Interviewer: An aromatic residue stands out at this site: a tryptophan on a strand, close to a tyrosine and a second tryptophan. What protein is it in?

Designer: A DUF551 domain-containing protein from Morganellaceae, possibly just one domain of it. The binder is a nanobody, numbered sequentially along its chain. Every structure here is a model, and each gain, loss or tie in binding is computed rather than measured.

Interviewer: The target sequence is MQGANWVKCSEKNPERVKFILFYAGGETHAGWMLEEGCGFYSIKISKWFDYSDVTYWCDLPLPPTPEGE

The starting nanobody is DVQLVESGGGLVQAGGSLGLSCAASGTVSNILSVGWYRQAPGKQREMVATSPRDRPDKYADSAKGRFTISRDNAKNTVYLQMNSLKPEDTAVYYCNYVRIVSPSGAEDYWGQGTQVTVSS

Co-folded model of the target and the binder:
């Protein structure tokens, strides 16, 4: 993603219960990580991925500033 | 809008057992996980046990084989049975609920904590 700094989960875990993007199962998902051992929950499929199945995550980019409002 | 009240803490000798309870009230719906955390003086809060939605319960290495998390959904109550307690288990124990509140939002809920002191 443009502006996203994808982070390897092996290098740094995301904050607990923070809405993030993560890569698992060949797709990008959105959701939360609880604890390393609990895994990542995807809102797209309403299912958990094991920590070992998630290779990268990133924070969501900030929304652009609205123009001409 | 979820309120959590822990109970069951106290003083116990090493090798003893103690059961903690966490009663939840308010909007107790769409729960992603429930759990128990602890914090000793001068340390960061750490996970002890969690019970995520639709997954096996998870325990910290220090708790495996000694502690058991369980739930009574009819009473909106979560329990932590602690056996073979050690002085290192001395901490304030907090229960935690994580609730999905919107398509992109989840909220942490924490109780005030209950003190567990294990004497040697």
């Amino acid at each position: 993603m443009q502006g996203a700094n994808w982070v390897k989960c092996s290098e740094k875990n995301p904050e607990r219960v923070k809405f993030i993007l993560f890569y698992a199962g060949g797709e990008t998902h959105a959701g939360w990580m609880l604890e390393e051992g609990c895994g990542f929950y995807s809102i797209k499929i309403s299912k958990w991925f094991d920590y070992s199945d998630v290779t990268y995550w990133c924070d969501l980019p900030l929304p652009p500033t609205p123009e001409g409002e | 809008d979820v309120q959590l009240v822990e109970s069951g803490g106290g003083l116990v000798q090493a090798g003893g057992s103690l059961g903690l309870s966490c009663a939840a009230s308010g909007t107790v719906s769409n729960i992603l996980s429930v759990g128990w955390y602890r914090q000793a003086p001068g340390k960061q809060r750490e996970m002890v046990a969690t019970s995520p939605r639709d997954r096996p319960d998870k325990y910290a290495d220090s708790a495996k084989g000694r502690f058991t998390i369980s739930r009574d959904n009819a009473k909106n109550t979560v329990y932590l049975q602690m056996n073979s307690l050690k002085p290192e288990d001395t901490a304030v124990y907090y229960c935690n609920y994580v609730r999905i509140v919107s398509p992109s939002g989840a909220e942490d809920y924490w109780g005030q904590g209950t003190q567990v002191t294990v004497s040697s």

In CDR2, R55 lies against that tryptophan, target W48, forms a salt bridge with target D50 and hydrogen-bonds to the target's C38 backbone. Imagine a variant differing only by R55S. How does its affinity compare?

Designer: It is predicted to be higher, so this becomes the parent sequence. Serine only grazes W48, and binder R53 loses its hydrogen bond to target Y41. Those lost contacts don't explain the gain.

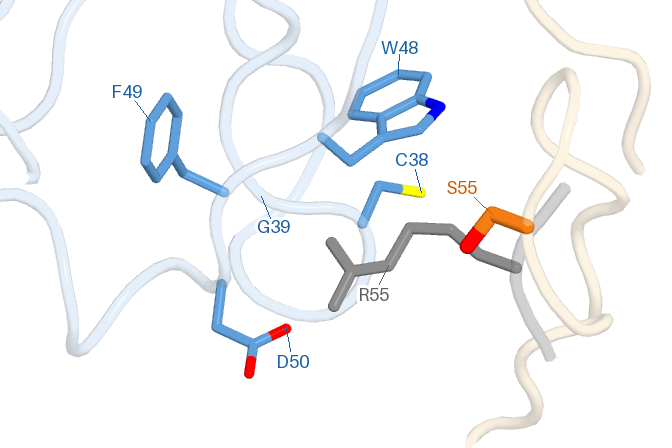
R55S near target C38, W48 and D50, with the old side chain gray, the new one orange and target residues blue. Throughout, dashed lines are the polar contacts of just the one model drawn; the discussion ignores those that don't recur across predictions.

Interviewer: L32 in CDR1 rests against target Y41 and W48. R53 touches Y41 and makes a backbone hydrogen bond with W48. Can I order L32R/R53Q without risking binding?

Designer: No, predicted binding drops sharply. The new arginine hydrogen-bonds to Y41 and takes over the backbone bond, while glutamine hardly reaches W48. Polar side chains may suit this aromatic patch poorly, though either edit could be responsible.

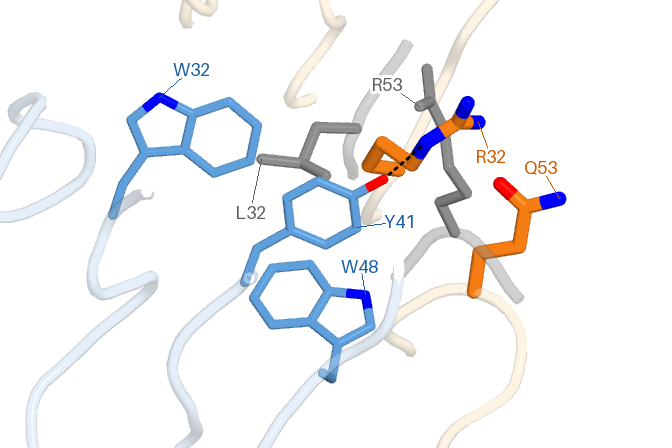
L32R/R53Q beside target W32, Y41 and W48.

Interviewer: K58 in CDR2 touches target G37. D108 in CDR3 pairs with target R16 and contacts V17. Does K58N/D108E impair binding?

Designer: No, modelled binding is left intact, and the parent sequence stays. Asparagine shifts to target C38. Glutamate keeps both the salt bridge and the V17 contact, suggesting that R16 accepts an acid of either length.

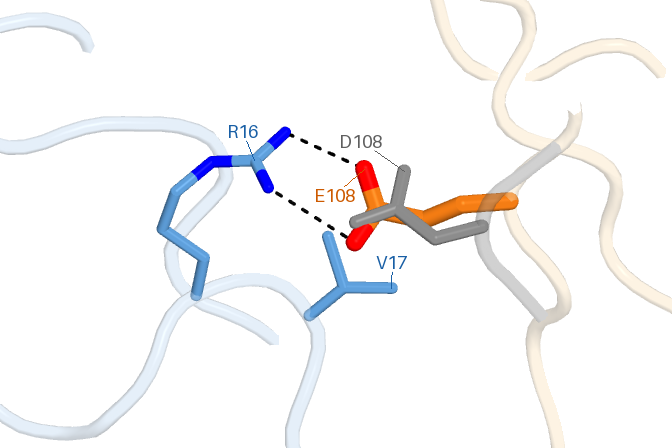
D108E with target R16 and V17.

Interviewer: Back to L32 and R53, on target Y41 and W48. How would L32W/R53M compare?

Designer: Its predicted affinity is lower. Methionine preserves the contacts of R53, and the new tryptophan spreads onto target V17, W32 and L34. But binder S104 and A106 lose target F19 and W32, respectively, so the bulky ring may displace CDR3.

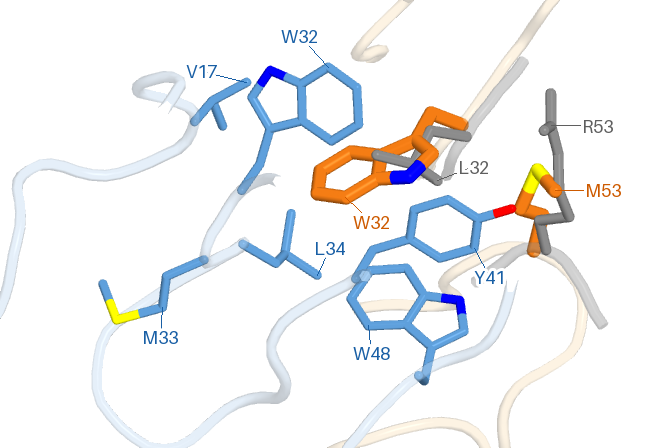
L32W/R53M among target V17, W32, L34, Y41 and W48.

Interviewer: P52 in CDR2 sits against target W48. Is P52Y safe to order?

Designer: No, binding is expected to fall. Tyrosine keeps W48 and reaches target C38, but binder T50 loses C38. That trade may not make up for giving up proline's rigidity.

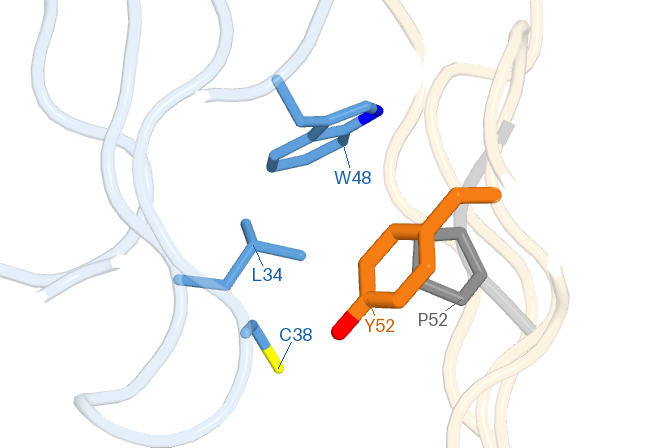
P52Y near target L34, C38 and W48.

Interviewer: Take that proline on W48 again, together with R53 on Y41 and W48. Does P52R/R53V hurt?

Designer: No, it improves predicted binding and becomes the parent sequence. R52 lies along target C38 and W48, hydrogen-bonds to the C38 backbone and pairs with D50, much as R55 does in the starting design. Binder K58 also reaches D50, while valine retains the contacts of R53. Meeting that acid plausibly helps, but the edits aren't separated.

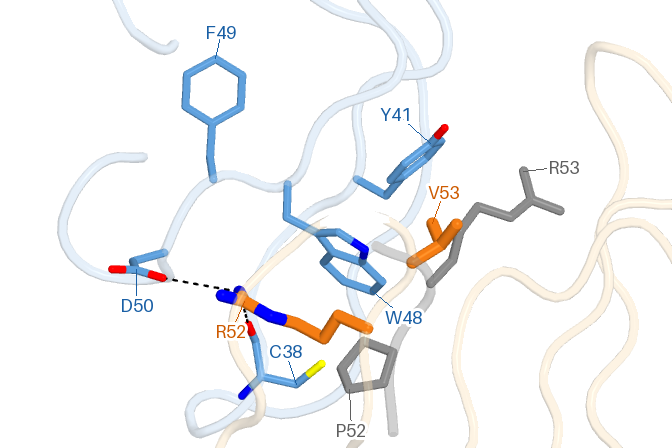
P52R/R53V with target C38, Y41, W48 and D50.

Interviewer: S33 in CDR1 touches target W48, and I100 in CDR3 touches target W32. What about the affinity of S33N/I100L?

Designer: It is far lower in the prediction. Asparagine adds target L34 and leucine keeps W32, while binder L32 slips from W48 to W32. Crowding at position 33 is possible, but these shifts don't readily explain so large a drop.

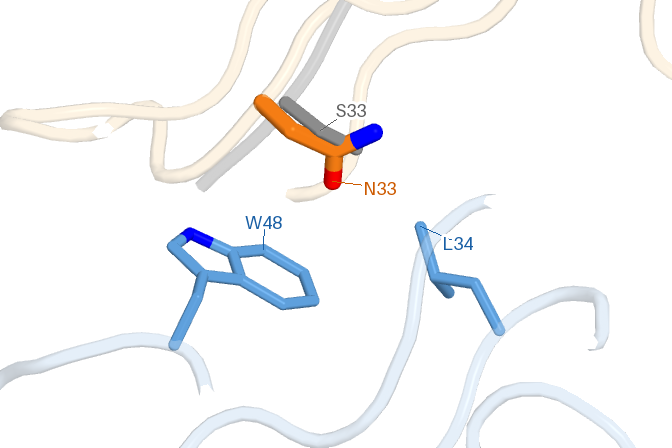
S33N beside target L34 and W48.

Interviewer: R52 engages target C38, W48 and D50, whereas P103 in CDR3 only skims target F19, W32 and I43. Can I safely order R52W/P103D?

Designer: No, computed binding falls steeply. Tryptophan covers target L34, C38 and W48 but loses the salt bridge and the hydrogen bond. Framework residues Y37 and M47 also let go of target E35. Losing arginine's polar contacts is a likely cost, though the aspartate, near hydrophobic residues, may contribute.

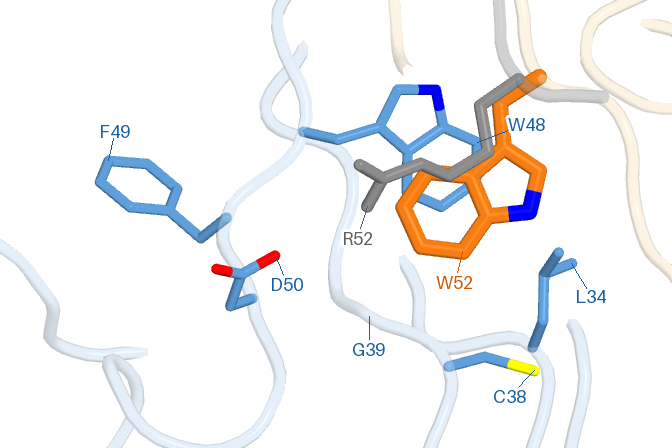
R52W near target L34, C38, W48 and D50.

Interviewer: Besides that lightly engaged P103, CDR3 has A106 against target W32. Does P103T/A106G impair binding?

Designer: Yes, the model has it weakened. Threonine just brushes target F19, glycine scarcely meets V17 and W32, and the framework loses E35. Removing alanine's methyl group or loosening the loop could account for it.

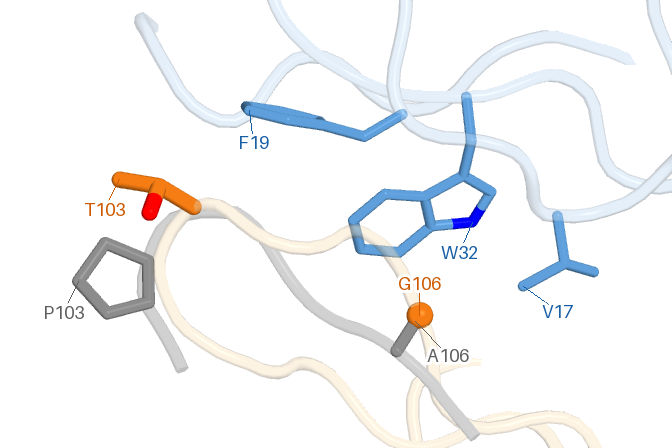
P103T/A106G with target V17, F19 and W32.

Interviewer: Suppose the only edit is P103T, at that proline skimming F19, W32 and I43. How does it compare?

Designer: Predicted affinity is roughly unchanged, and the parent sequence stands. Threonine makes the same faint contacts. That points to A106G, alone or in combination, as the source of the preceding loss.

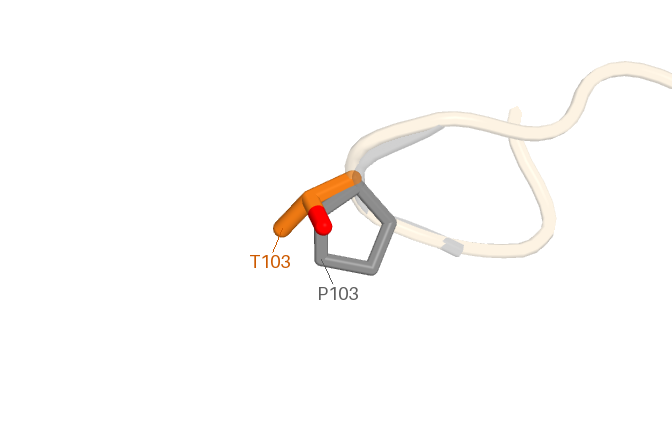
P103T, with no target residue close enough to be drawn.

Interviewer: L32 contacts target Y41 and W48, and R52 holds C38, W48 and D50. Could I order L32M/R52K and keep binding?

Designer: No, expect weaker binding. Methionine keeps only Y41. Lysine touches target L34 and W48 and still bonds to the C38 backbone, but misses D50, and the framework loses E35. Positive charge alone may not replace arginine's reach, although methionine could share the blame.

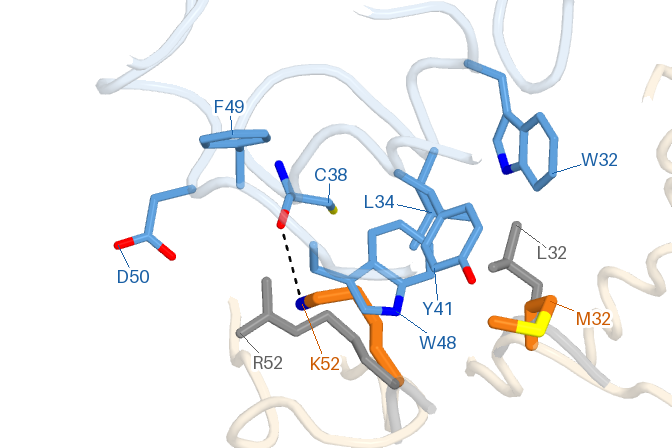
L32M/R52K among target C38, Y41, W48 and D50.

Interviewer: G105 in CDR3 is at the fringe of target W32. Does G105S harm binding?

Designer: No, predicted binding holds level, so the parent sequence is unchanged. Serine's contact is just as marginal, suggesting there is room for a side chain here.

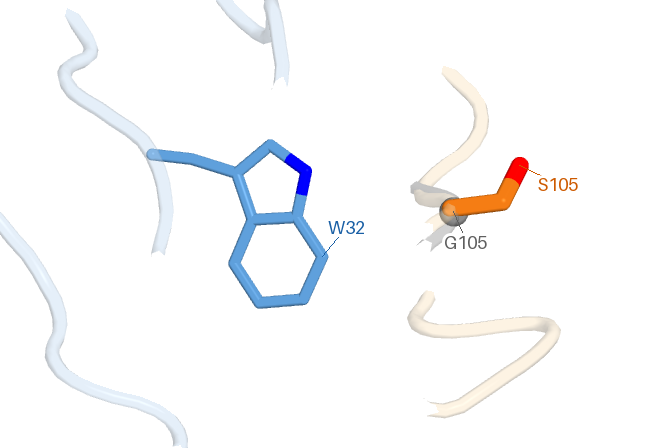
G105S beside target W32.

Interviewer: D108 has its salt bridge with target R16 and its contact with V17. Where would D108L put affinity?

Designer: Far lower, by prediction. Leucine keeps V17 but cannot pair with R16, and binder Y37 loses its hydrogen bonds to target R16 and E35. Since the variant with glutamate holds steady, the negative charge appears to anchor this polar network.

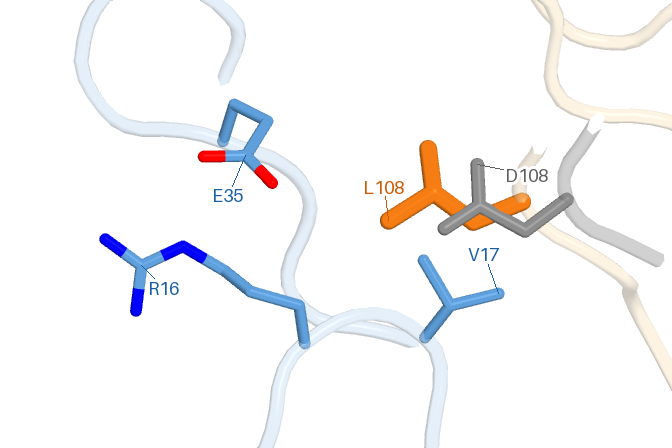
D108L with target R16, V17 and E35.

Interviewer: I100 leans on target W32, and G105 hardly meets it. Can I order I100R/G105V without worry?

Designer: Yes, binding is predicted to improve, making this the parent sequence. R100 keeps W32 and extends to target I43, while valine stays peripheral. Binder L32 moves its side chain from W48 to W32 and gains a backbone hydrogen bond with W48. Arginine can lie flat against aromatic rings, so its longer reach may help, but valine's share is unknown.

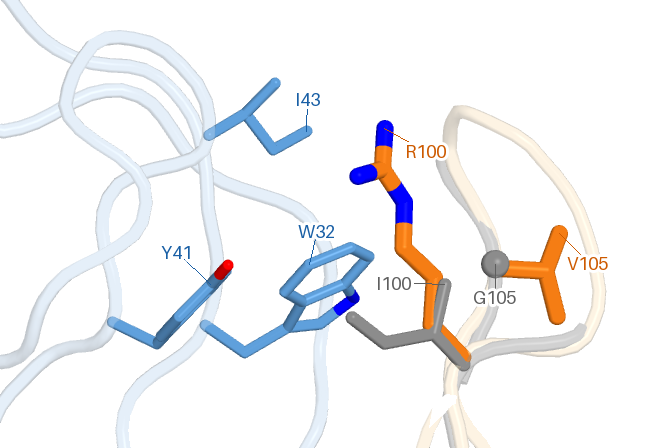
I100R/G105V near target W32, Y41 and I43.

Interviewer: L32 now touches target W32 and Y41, with that backbone bond to W48, and P103 grazes W32 and I43. Does L32P/P103R impair binding?

Designer: Yes, severely in the prediction. Proline retains those contacts and adds side-chain contact with W48, while arginine stays marginal. Binder Y37 and M47 lose target E35, though binder R45 pairs with it. Proline might strain CDR1, but the contacts leave the cause unclear.

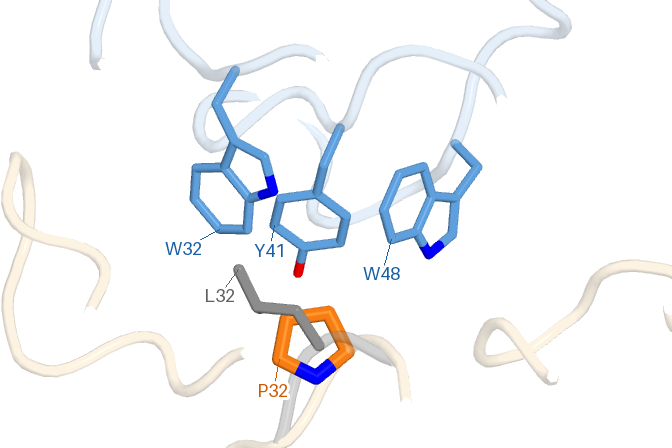
L32P with target W32, Y41 and W48.

Interviewer: S33 sits against target W48. How does a variant with only S33A compare?

Designer: Its modelled affinity is comparable, and the parent sequence remains. Alanine keeps the contact, so the hydroxyl seems dispensable. Given the earlier drop with asparagine present, small size may matter more.

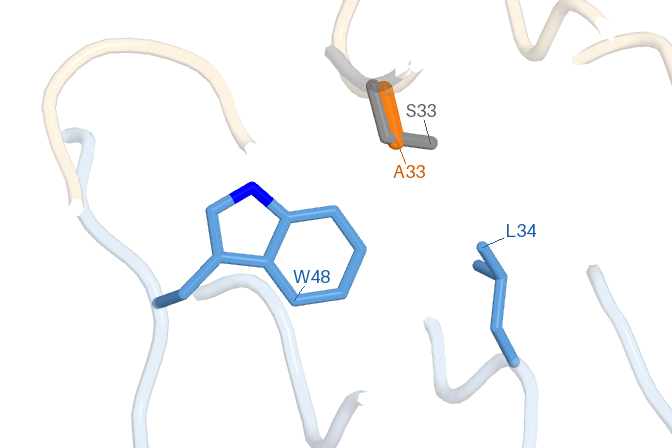
S33A beside target L34 and W48.

Interviewer: R52 engages target C38, W48 and D50, and R100 spans W32 and I43. Is R52P/R100I a safe order?

Designer: No, predicted binding declines. Proline keeps only W48, isoleucine only W32, and binder S33 loses W48. This supports a contribution from at least one arginine, without showing which.

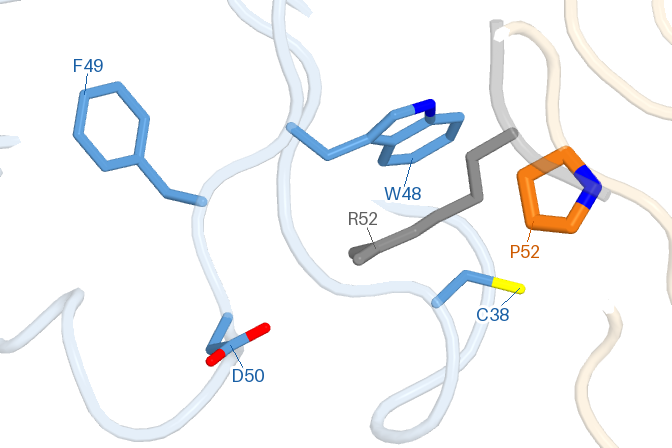
R52P near target C38, W48 and D50.

Interviewer: Which design comes out best overall?

Designer: The one carrying P52R/R53V/R55S/I100R/G105V. Its predicted binding is far better than the starting design's, with moderate confidence in the modelled interface.

Its sequence is DVQLVESGGGLVQAGGSLGLSCAASGTVSNILSVGWYRQAPGKQREMVATSRVDSPDKYADSAKGRFTISRDNAKNTVYLQMNSLKPEDTAVYYCNYVRRVSPSVAEDYWGQGTQVTVSS

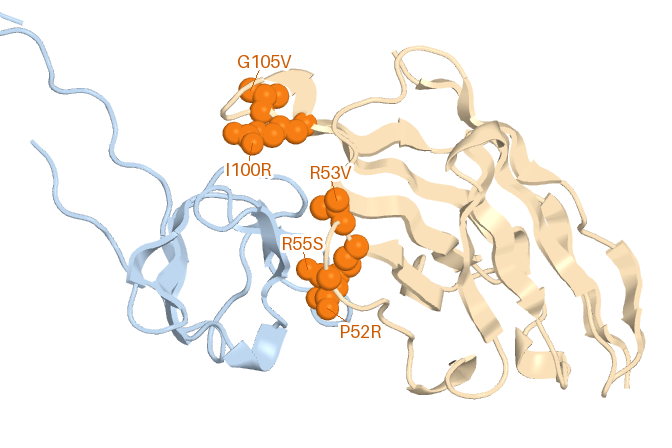
The whole final complex, with the target pale blue, the binder pale orange and side chains that differ from the start as orange spheres.

Interviewer: What does this target want from a binder?

Designer: The predictions favor nonpolar cover for its aromatic patch, with charged partners on either side. The clearest requirement is an acid at binder 108 facing target R16, which binder Y37 and N96 also hydrogen-bond.

Across the site, they favor arginine at binder 52, lying along target W48 and reaching C38 and D50, with serine at 55 and valine at 53 against target Y41. Over target W32 and Y41, they favor leucine at binder 32. Alanine at 106 and arginine at 100, introduced with valine at 105, also cover W32. Position 33 takes serine or alanine, while 103 tolerates threonine and 105 serine.

They argue against removing the acid at 108, putting aromatic rings at 52 or trimming 106 to glycine. Every variant replacing L32 also fares worse, though always with a companion edit. Many weaker variants lose the contacts of binder Y37 and M47 with target E35, so those look worth preserving.